The target is a phosphohistidine phosphatase from Marinoscillum: MVKNLYLLRHGQAEYGFQGSDFDRSLTVNGVIQLRSLGQAMKLKSFYPDKVYCSTANRTQQTAEIFTEELDYTLPVHYMEEIYEASVRTLFELITKQDEADSVILIIGHNPGISYLYDYLTSANFGDMTPGELVRIEFEDLAWSEISKGVGFKKTI

The starting minibinder is: SEEEYEELVKRAYRVFNAINMAIDDEDLGLSEEYKEYLKELAALLAEEMKALESAVLEGLMGTAIYDRAFNRLAEKVEEYKEEIERAVS

Backbone model:
């Protein structure tokens, strides 16, 4: 049985040292990034069993745009815990997924999602860029059996 | 404690992201040499975050290895927070 984890970093966001980081919005370019990504993934019939997303404004905007382009009709699970999450928090979310679900998307933030990606693949791919979507495949493993380095990077 | 770990990670995120926003903000007028210095700080902070996260994922909370990683990251978070606050003020 094959499981796929997708990690999406929110699109390019506005700079703001006087406002709350939590409330920062996507730039126009960030919106375009996610529309283009969503259209490309729609053509591939991408349709995750579960979508988990940080509650920060830029990640909510990312999810809204991306799921609209996908014609995705299942709920997005907005979780405050994903905002500025430790890698352990993200890892535990993955290991607790229902075995009936084979495709999971998490929308989050650097540096945690990038390190999670490197941890699961035993790689050093560096930081994900804004709006970047990556795919990790796990072969013949339960979600609860996932550990360091057992995932394979696959093309999206 | 678990709460201290999670709070330190959040503080590290905020400083890491503040550094990278300053690098990308053309309106700040930072020199290319100073931007390269900030990139170096962000990389060092990320390495200290990785060290702490690795210790936690390996079940080492409560050990000297974890305590050293925690204290190193906490020190860098405060040091780099002060640096970025000066740069953007």
């Amino acid at each position: 049985m094959v499981k796929n984890l997708y990690l999406l970093r929110h699109g390019q966001a506005e700079y703001g040292f006087q406002g709350s980081d939590f409330d920062r919005s996507l730039t126009v370019n960030g919106v375009i990034q996610l529309r283009s990504l969503g259209q490309a993934m729609k053509l591939k019939s991408f349709y995750p069993d579960k979508v988990y997303c940080s509650t920060a404004n830029r990640t909510q905007q990312t999810a809204e745009i991306f799921t609209e382009e996908l014609d995705y009709t299942l709920p997005v699970h907005y979780m405050e815990e994903i905002y500025e999450a430790s890698v352990r928090t993200l890892f535990e979310l993955i290991t607790k997924q229902d075995e009936a679900d084979s495709v999971i998307l998490i929308i989050g933030h650097n540096p945690g999602i990038s390190y999670l990606y490197d941890y699961l693949t035993s790689a050093n791919f560096g930081d994900m860029t804004p709006g970047e979507l990556v795919r990790i495949e796990f072969e013949d493993l339960a979600w609860s059996e996932i550990s360091k380095g057992v995932g394979f990077k696959k093309t999206i | 404690s678990e709460e201290e770990y999670e709070e330190l990670v959040k503080r590290a995120y905020r400083v890491f992201n503040a550094i990278n926003m300053a690098i990308d903000d053309e309106d700040l007028g930072l020199s290319e040499e100073y931007k390269e210095y900030l990139k170096e700080l962000a990389a060092l902070l990320a390495e200290e975050m990785k060290a702490l996260e690795s210790a936690v994922l390996e079940g080492l909370m409560g050990t000297a290895i974890y305590d050293r990683a925690f204290n190193r990251l906490a020190e860098k978070v405060e040091e780099y927070k002060e640096e970025i606050e000066r740069a953007v003020s």

All structures here, and all verdicts on whether binding rises, falls or holds, are computed rather than measured.

Binder Glu2, in helix 1, forms a salt bridge with target Arg88. Does E2D impair binding?

Prediction: No, it improves binding. Asp2 keeps the salt bridge, while binder Lys10 loses its packing against target Glu84. The shorter acid may hold the arginine with less flexibility, though the contacts do not explain the gain. This variant becomes the parent sequence.

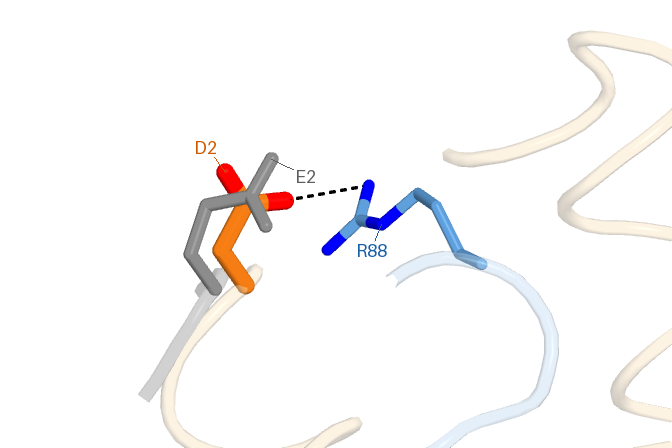
E2D beside target Arg88, with the old side chain in gray, the new one in orange and target residues in blue. Only one of the repeated predictions is pictured each time, with dashes for its possible hydrogen bonds; the text follows the consensus of the predictions, so the two can differ.

Binder Phe16, in helix 1, rests against target Asn110 and Pro111. Does F16L disrupt association with the target?

Prediction: No, association is essentially unaffected. Leu16 reaches only Pro111, and small gains and losses occur elsewhere. A smaller hydrophobic side chain seems sufficient here. The parent keeps Phe16.

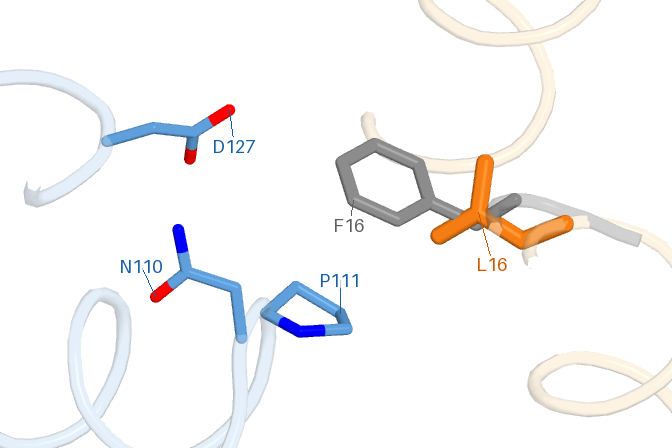
F16L with target Asn110, Pro111 and Asp127.

Binder Asn17, in helix 1, grazes target Asp21, Arg58 and Asn110. In helix 2, Glu53 contacts target Ser86, Val87 and Tyr115 and hydrogen-bonds to the Val87 backbone, while Ser54 skims Tyr115. Do N17Y, E53F and S54M leave binding better or worse?

Prediction: Neither; binding looks about equal. Tyr17 meets target Asp21 and bonds to the Asn110 backbone, and Met54 lies against target Tyr115 and Tyr119. Phe53 keeps the packing but loses the hydrogen bond. Gains and losses may cancel, and the parent stands.

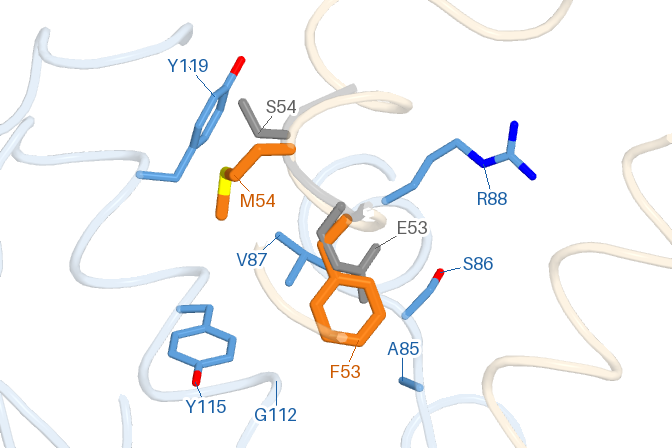
E53F and S54M with target Ser86, Val87, Tyr115 and Tyr119.

In binder helix 1, Lys10 and Ala22 lightly touch target Glu84 and Phe17, respectively. Lys50, in helix 2, lies against target Tyr115 and pairs with Asp118. Should I expect K10I, A22G and K50M to boost binding?

Prediction: No, expect a decline. Ile10 packs against Glu84 and Gly22 remains marginal. Met50 retains Tyr115 but cannot form the salt bridge. That loss could be responsible, as could glycine loosening the helix. The mutations are dropped.

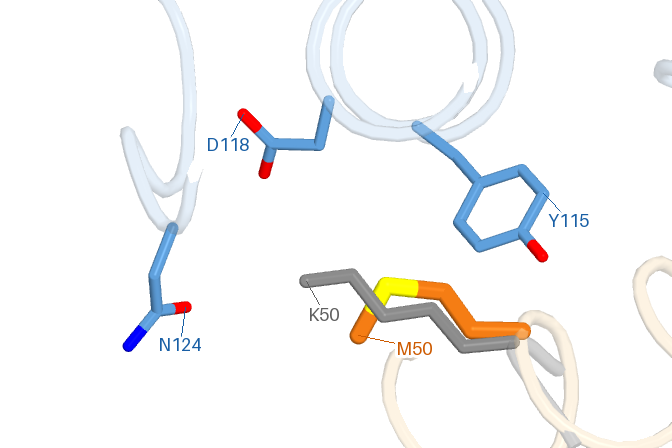
K50M with target Tyr115, Asp118 and Asn124.

Binder Ala22 brushes target Phe17, loop residue Asp27 has no lasting partner, and Leu57, in helix 2, nestles against target Arg88, Phe91 and Tyr119. Do A22S, D27N and L57H impair binding?

Prediction: Yes, severely, and no reliable complex emerges. A polar histidine on a largely hydrophobic patch is a plausible cause, but this variant does not isolate it. The parent is unchanged.

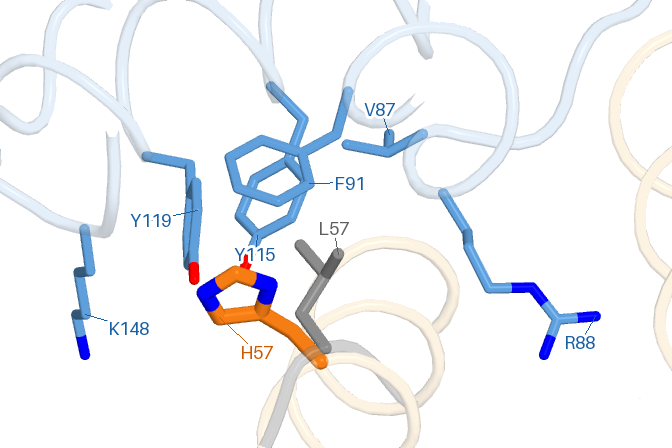
L57H, overlaid on the parent's pose, with target Val87, Arg88, Phe91 and Tyr119.

Binder Glu6, in helix 1, hydrogen-bonds to target Ser86 and forms a salt bridge with Arg88. Does E6R disrupt association?

Prediction: Yes, association is badly disrupted. Arg6 loses both interactions and only grazes target Ser86 and Thr89. Its positive charge probably also repels Arg88. Glu6 stays.

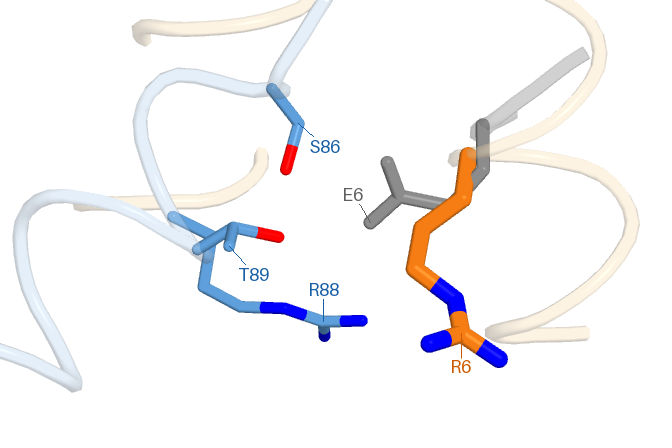
E6R with target Ser86, Arg88 and Thr89.

Binder Leu57 sits against target Arg88, Phe91 and Tyr119. Does L57Q alone leave binding better or worse than in the parent sequence?

Prediction: Much worse, with no dependable placement of the binder. Glutamine is close to leucine in size, but its amide is probably costly to bury against aromatic rings. Leu57 is retained.

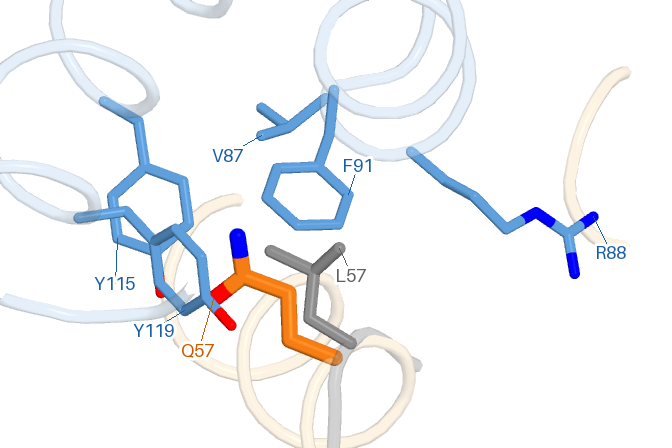
L57Q, overlaid on the parent's pose, with target Val87, Arg88, Phe91 and Tyr119.

Binder Tyr5, in helix 1, lies across target Ser86 and Arg88. Should I expect Y5H to boost binding?

Prediction: No, expect a decline. His5 makes only glancing contact with either residue, suggesting that the smaller, more polar ring covers this surface poorly. The parent keeps Tyr5.

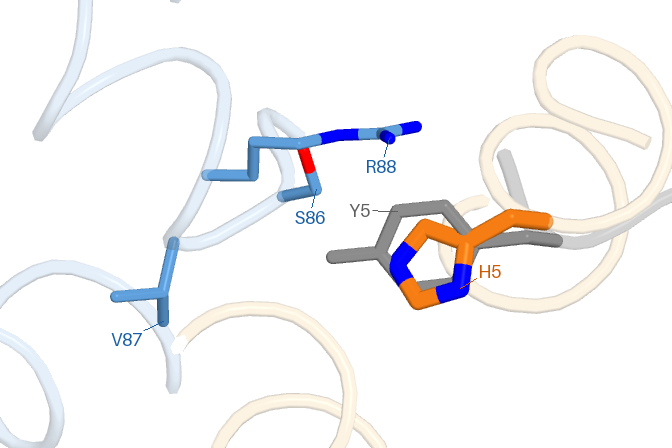
Y5H with target Ser86, Val87 and Arg88.

Binder Glu6 bonds to target Ser86 and Arg88, Phe16 contacts target Asn110 and Pro111, and loop residue Met61 just reaches target Arg88. Do E6F, F16L and M61E impair binding?

Prediction: Yes, greatly, and the model finds no convincing arrangement. F16L was tolerated alone, so suspicion falls on the others, especially E6F, which removes the same acid as E6R. None is kept.

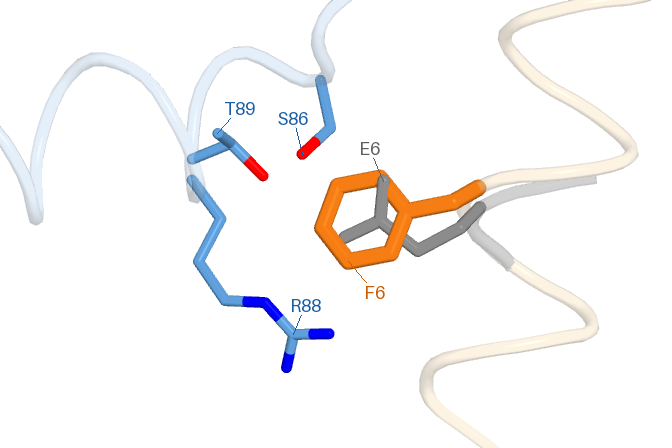
E6F, overlaid on the parent's pose, with target Ser86, Arg88 and Thr89.

In binder helix 2, Lys50 engages target Tyr115 and Asp118, Val56 leans on target Arg88, and Glu58 grazes target Lys148. Do K50S, V56F and E58R disrupt association?

Prediction: Yes, association is severely disrupted, leaving the binder's position uncertain. Serine forfeits the salt bridge, phenylalanine may crowd Arg88, and arginine brings like charge near Lys148. Any of these could contribute. The parent stands.

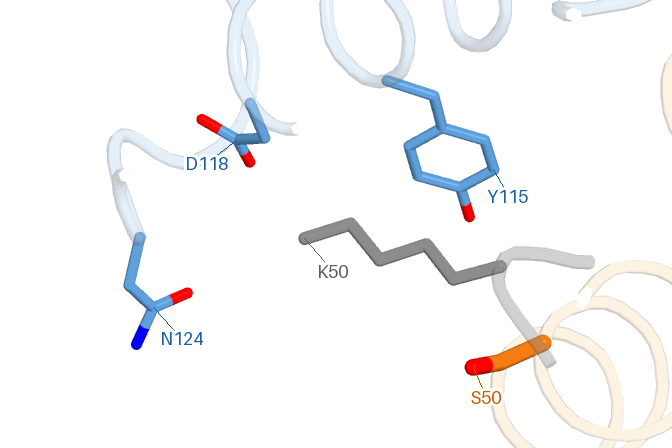
K50S with target Tyr115, Asp118 and Asn124.

Binder Leu57 has target Arg88, Phe91 and Tyr119 as neighbors. Does L57F leave binding better or worse?

Prediction: Much worse. Phe57 touches all of them and adds target Val87, so the contacts alone do not explain the drop. The site probably selects for shape as well as hydrophobicity, and a rigid ring may fit poorly. Leu57 stays.

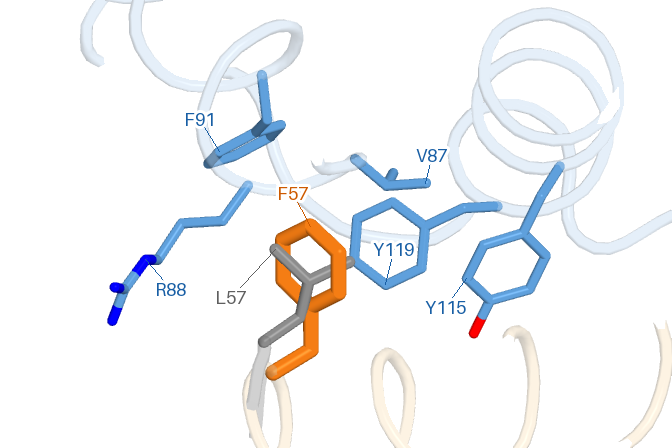
L57F with target Val87, Arg88, Phe91 and Tyr119.

Binder Ser54, in helix 2, hardly reaches target Tyr115. Should I expect S54Y to boost binding?

Prediction: Yes, a boost is likely. Tyr54 packs against target Tyr115 and Tyr119 and hydrogen-bonds to the Tyr115 backbone. Binder Met49 and Leu57 pick up target Tyr115 and Val87, respectively, and binder Asn17 bonds to the target's Asn110 backbone, though binder Glu53 leaves Tyr115. The ring seems to fill space that serine left empty, adding a bond that the earlier methionine did not make. This variant becomes the parent sequence.

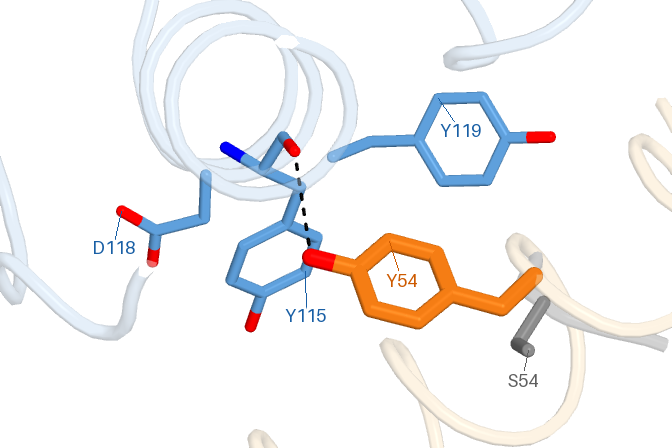
S54Y with target Tyr115, Asp118 and Tyr119.

In binder helix 1, Lys10 brushes target Tyr83 and Glu84, Ala22 skims target Phe17, and Asp24 rests on target Tyr15. Do K10E, A22V and D24F impair binding?

Prediction: Yes, binding is impaired. Glu10 sits near Glu84, Val22 has no persistent contact, and Phe24 stays on Tyr15. Binder Tyr13 shifts from target Ala85 and His109 toward Ser86 and Gly112, losing a hydrogen bond. Repulsion between the glutamates is one possible cause, untested alone. The mutations are discarded.

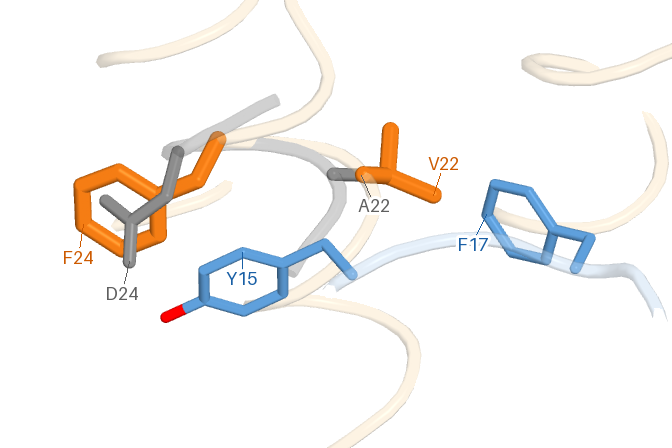
D24F and A22V with target Tyr15 and Phe17.

Binder Asp24 contacts target Tyr15. In helix 2, Ala46 grazes target Tyr115, while Lys50 lies against it, pairs with target Asp118 and hydrogen-bonds to Asn124. Do D24K, A46S and K50R disrupt association?

Prediction: No, association is promoted. Lys24 stays on Tyr15, Ser46 gains a hydrogen bond to Tyr115, and Arg50 keeps the packing and salt bridge but not the Asn124 bond. Binder Tyr13 shifts as in the previous variant, so that movement hardly explains either result. The serine's bond may help, but the credit cannot be divided. All three mutations enter the parent sequence.

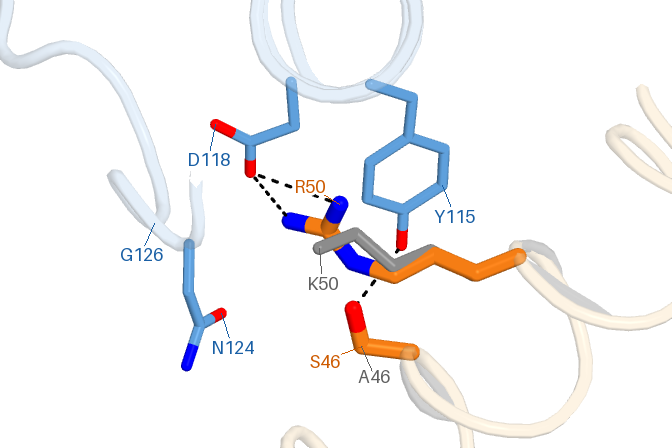
K50R and A46S with target Tyr115, Asp118 and Asn124.

Binder Leu57 now contacts target Val87, Arg88, Phe91 and Tyr119. Does L57W leave binding better or worse?

Prediction: Much worse. Trp57 loses Arg88, and binder Tyr54 loses both its packing and its hydrogen bond with target Tyr115. The bulky indole appears to displace its neighbor, again suggesting a site with a strict shape. Leu57 remains.

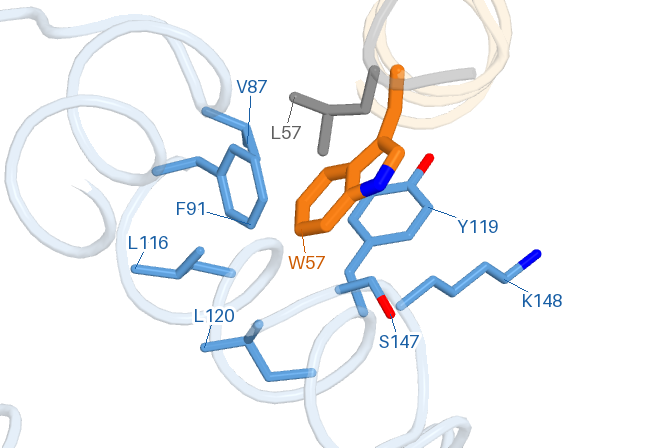
L57W with target Val87, Phe91 and Tyr119.

Binder Glu53 packs against target Val87 and hydrogen-bonds to its backbone. Should I expect E53D to boost binding?

Prediction: No, expect a decline. Asp53 still touches Val87 but loses the bond, probably because it is too short. Binder Tyr13 moves back toward target Ala85, and binder Arg14 loses its packing against target Glu84. Phe53 also lacked the bond without a net penalty, but its larger surface or companion mutations may have compensated. Glu53 is kept.

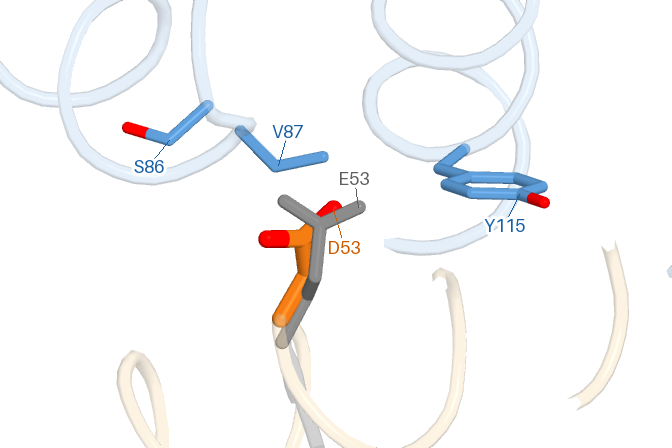
E53D with target Ser86, Val87 and Tyr115.

The best design carries E2D, D24K, A46S, K50R and S54Y, and is predicted to bind far better than the starting one, with a confidently modelled interface: SDEEYEELVKRAYRVFNAINMAIKDEDLGLSEEYKEYLKELAALLSEEMRALEYAVLEGLMGTAIYDRAFNRLAEKVEEYKEEIERAVS

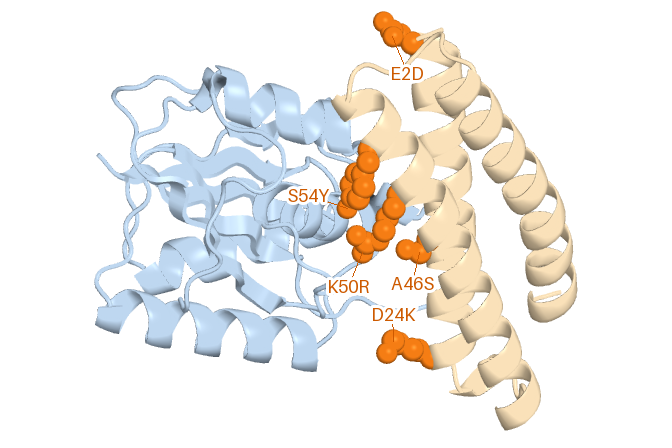
The final complex, with the target in pale blue, the binder in pale orange and side chains that differ from the start as orange spheres.

The predictions favor a binder that meets target Ser86 and Arg88 with acids and a broad ring: Asp2, Glu6 and Tyr5. On the target's Val87, Phe91 and Tyr119 patch they favor leucine at binder position 57, with Glu53 reaching the Val87 backbone. Around target Tyr115 and Asp118 they favor Tyr54 and, on the evidence of combined mutations, a hydroxyl at 46 and a long basic side chain at 50. Binder position 16 accepts phenylalanine or leucine against target Pro111. Binder Tyr13, Arg14 and Met21 also line the modelled interface but were never varied.

The predictions disfavor polar or aromatic replacements for binder Leu57, removing the acid at 6, and shortening Tyr5 to histidine or Glu53 to aspartate. Variants lacking the positive charge at 50 also fare worse, although that change never occurs alone.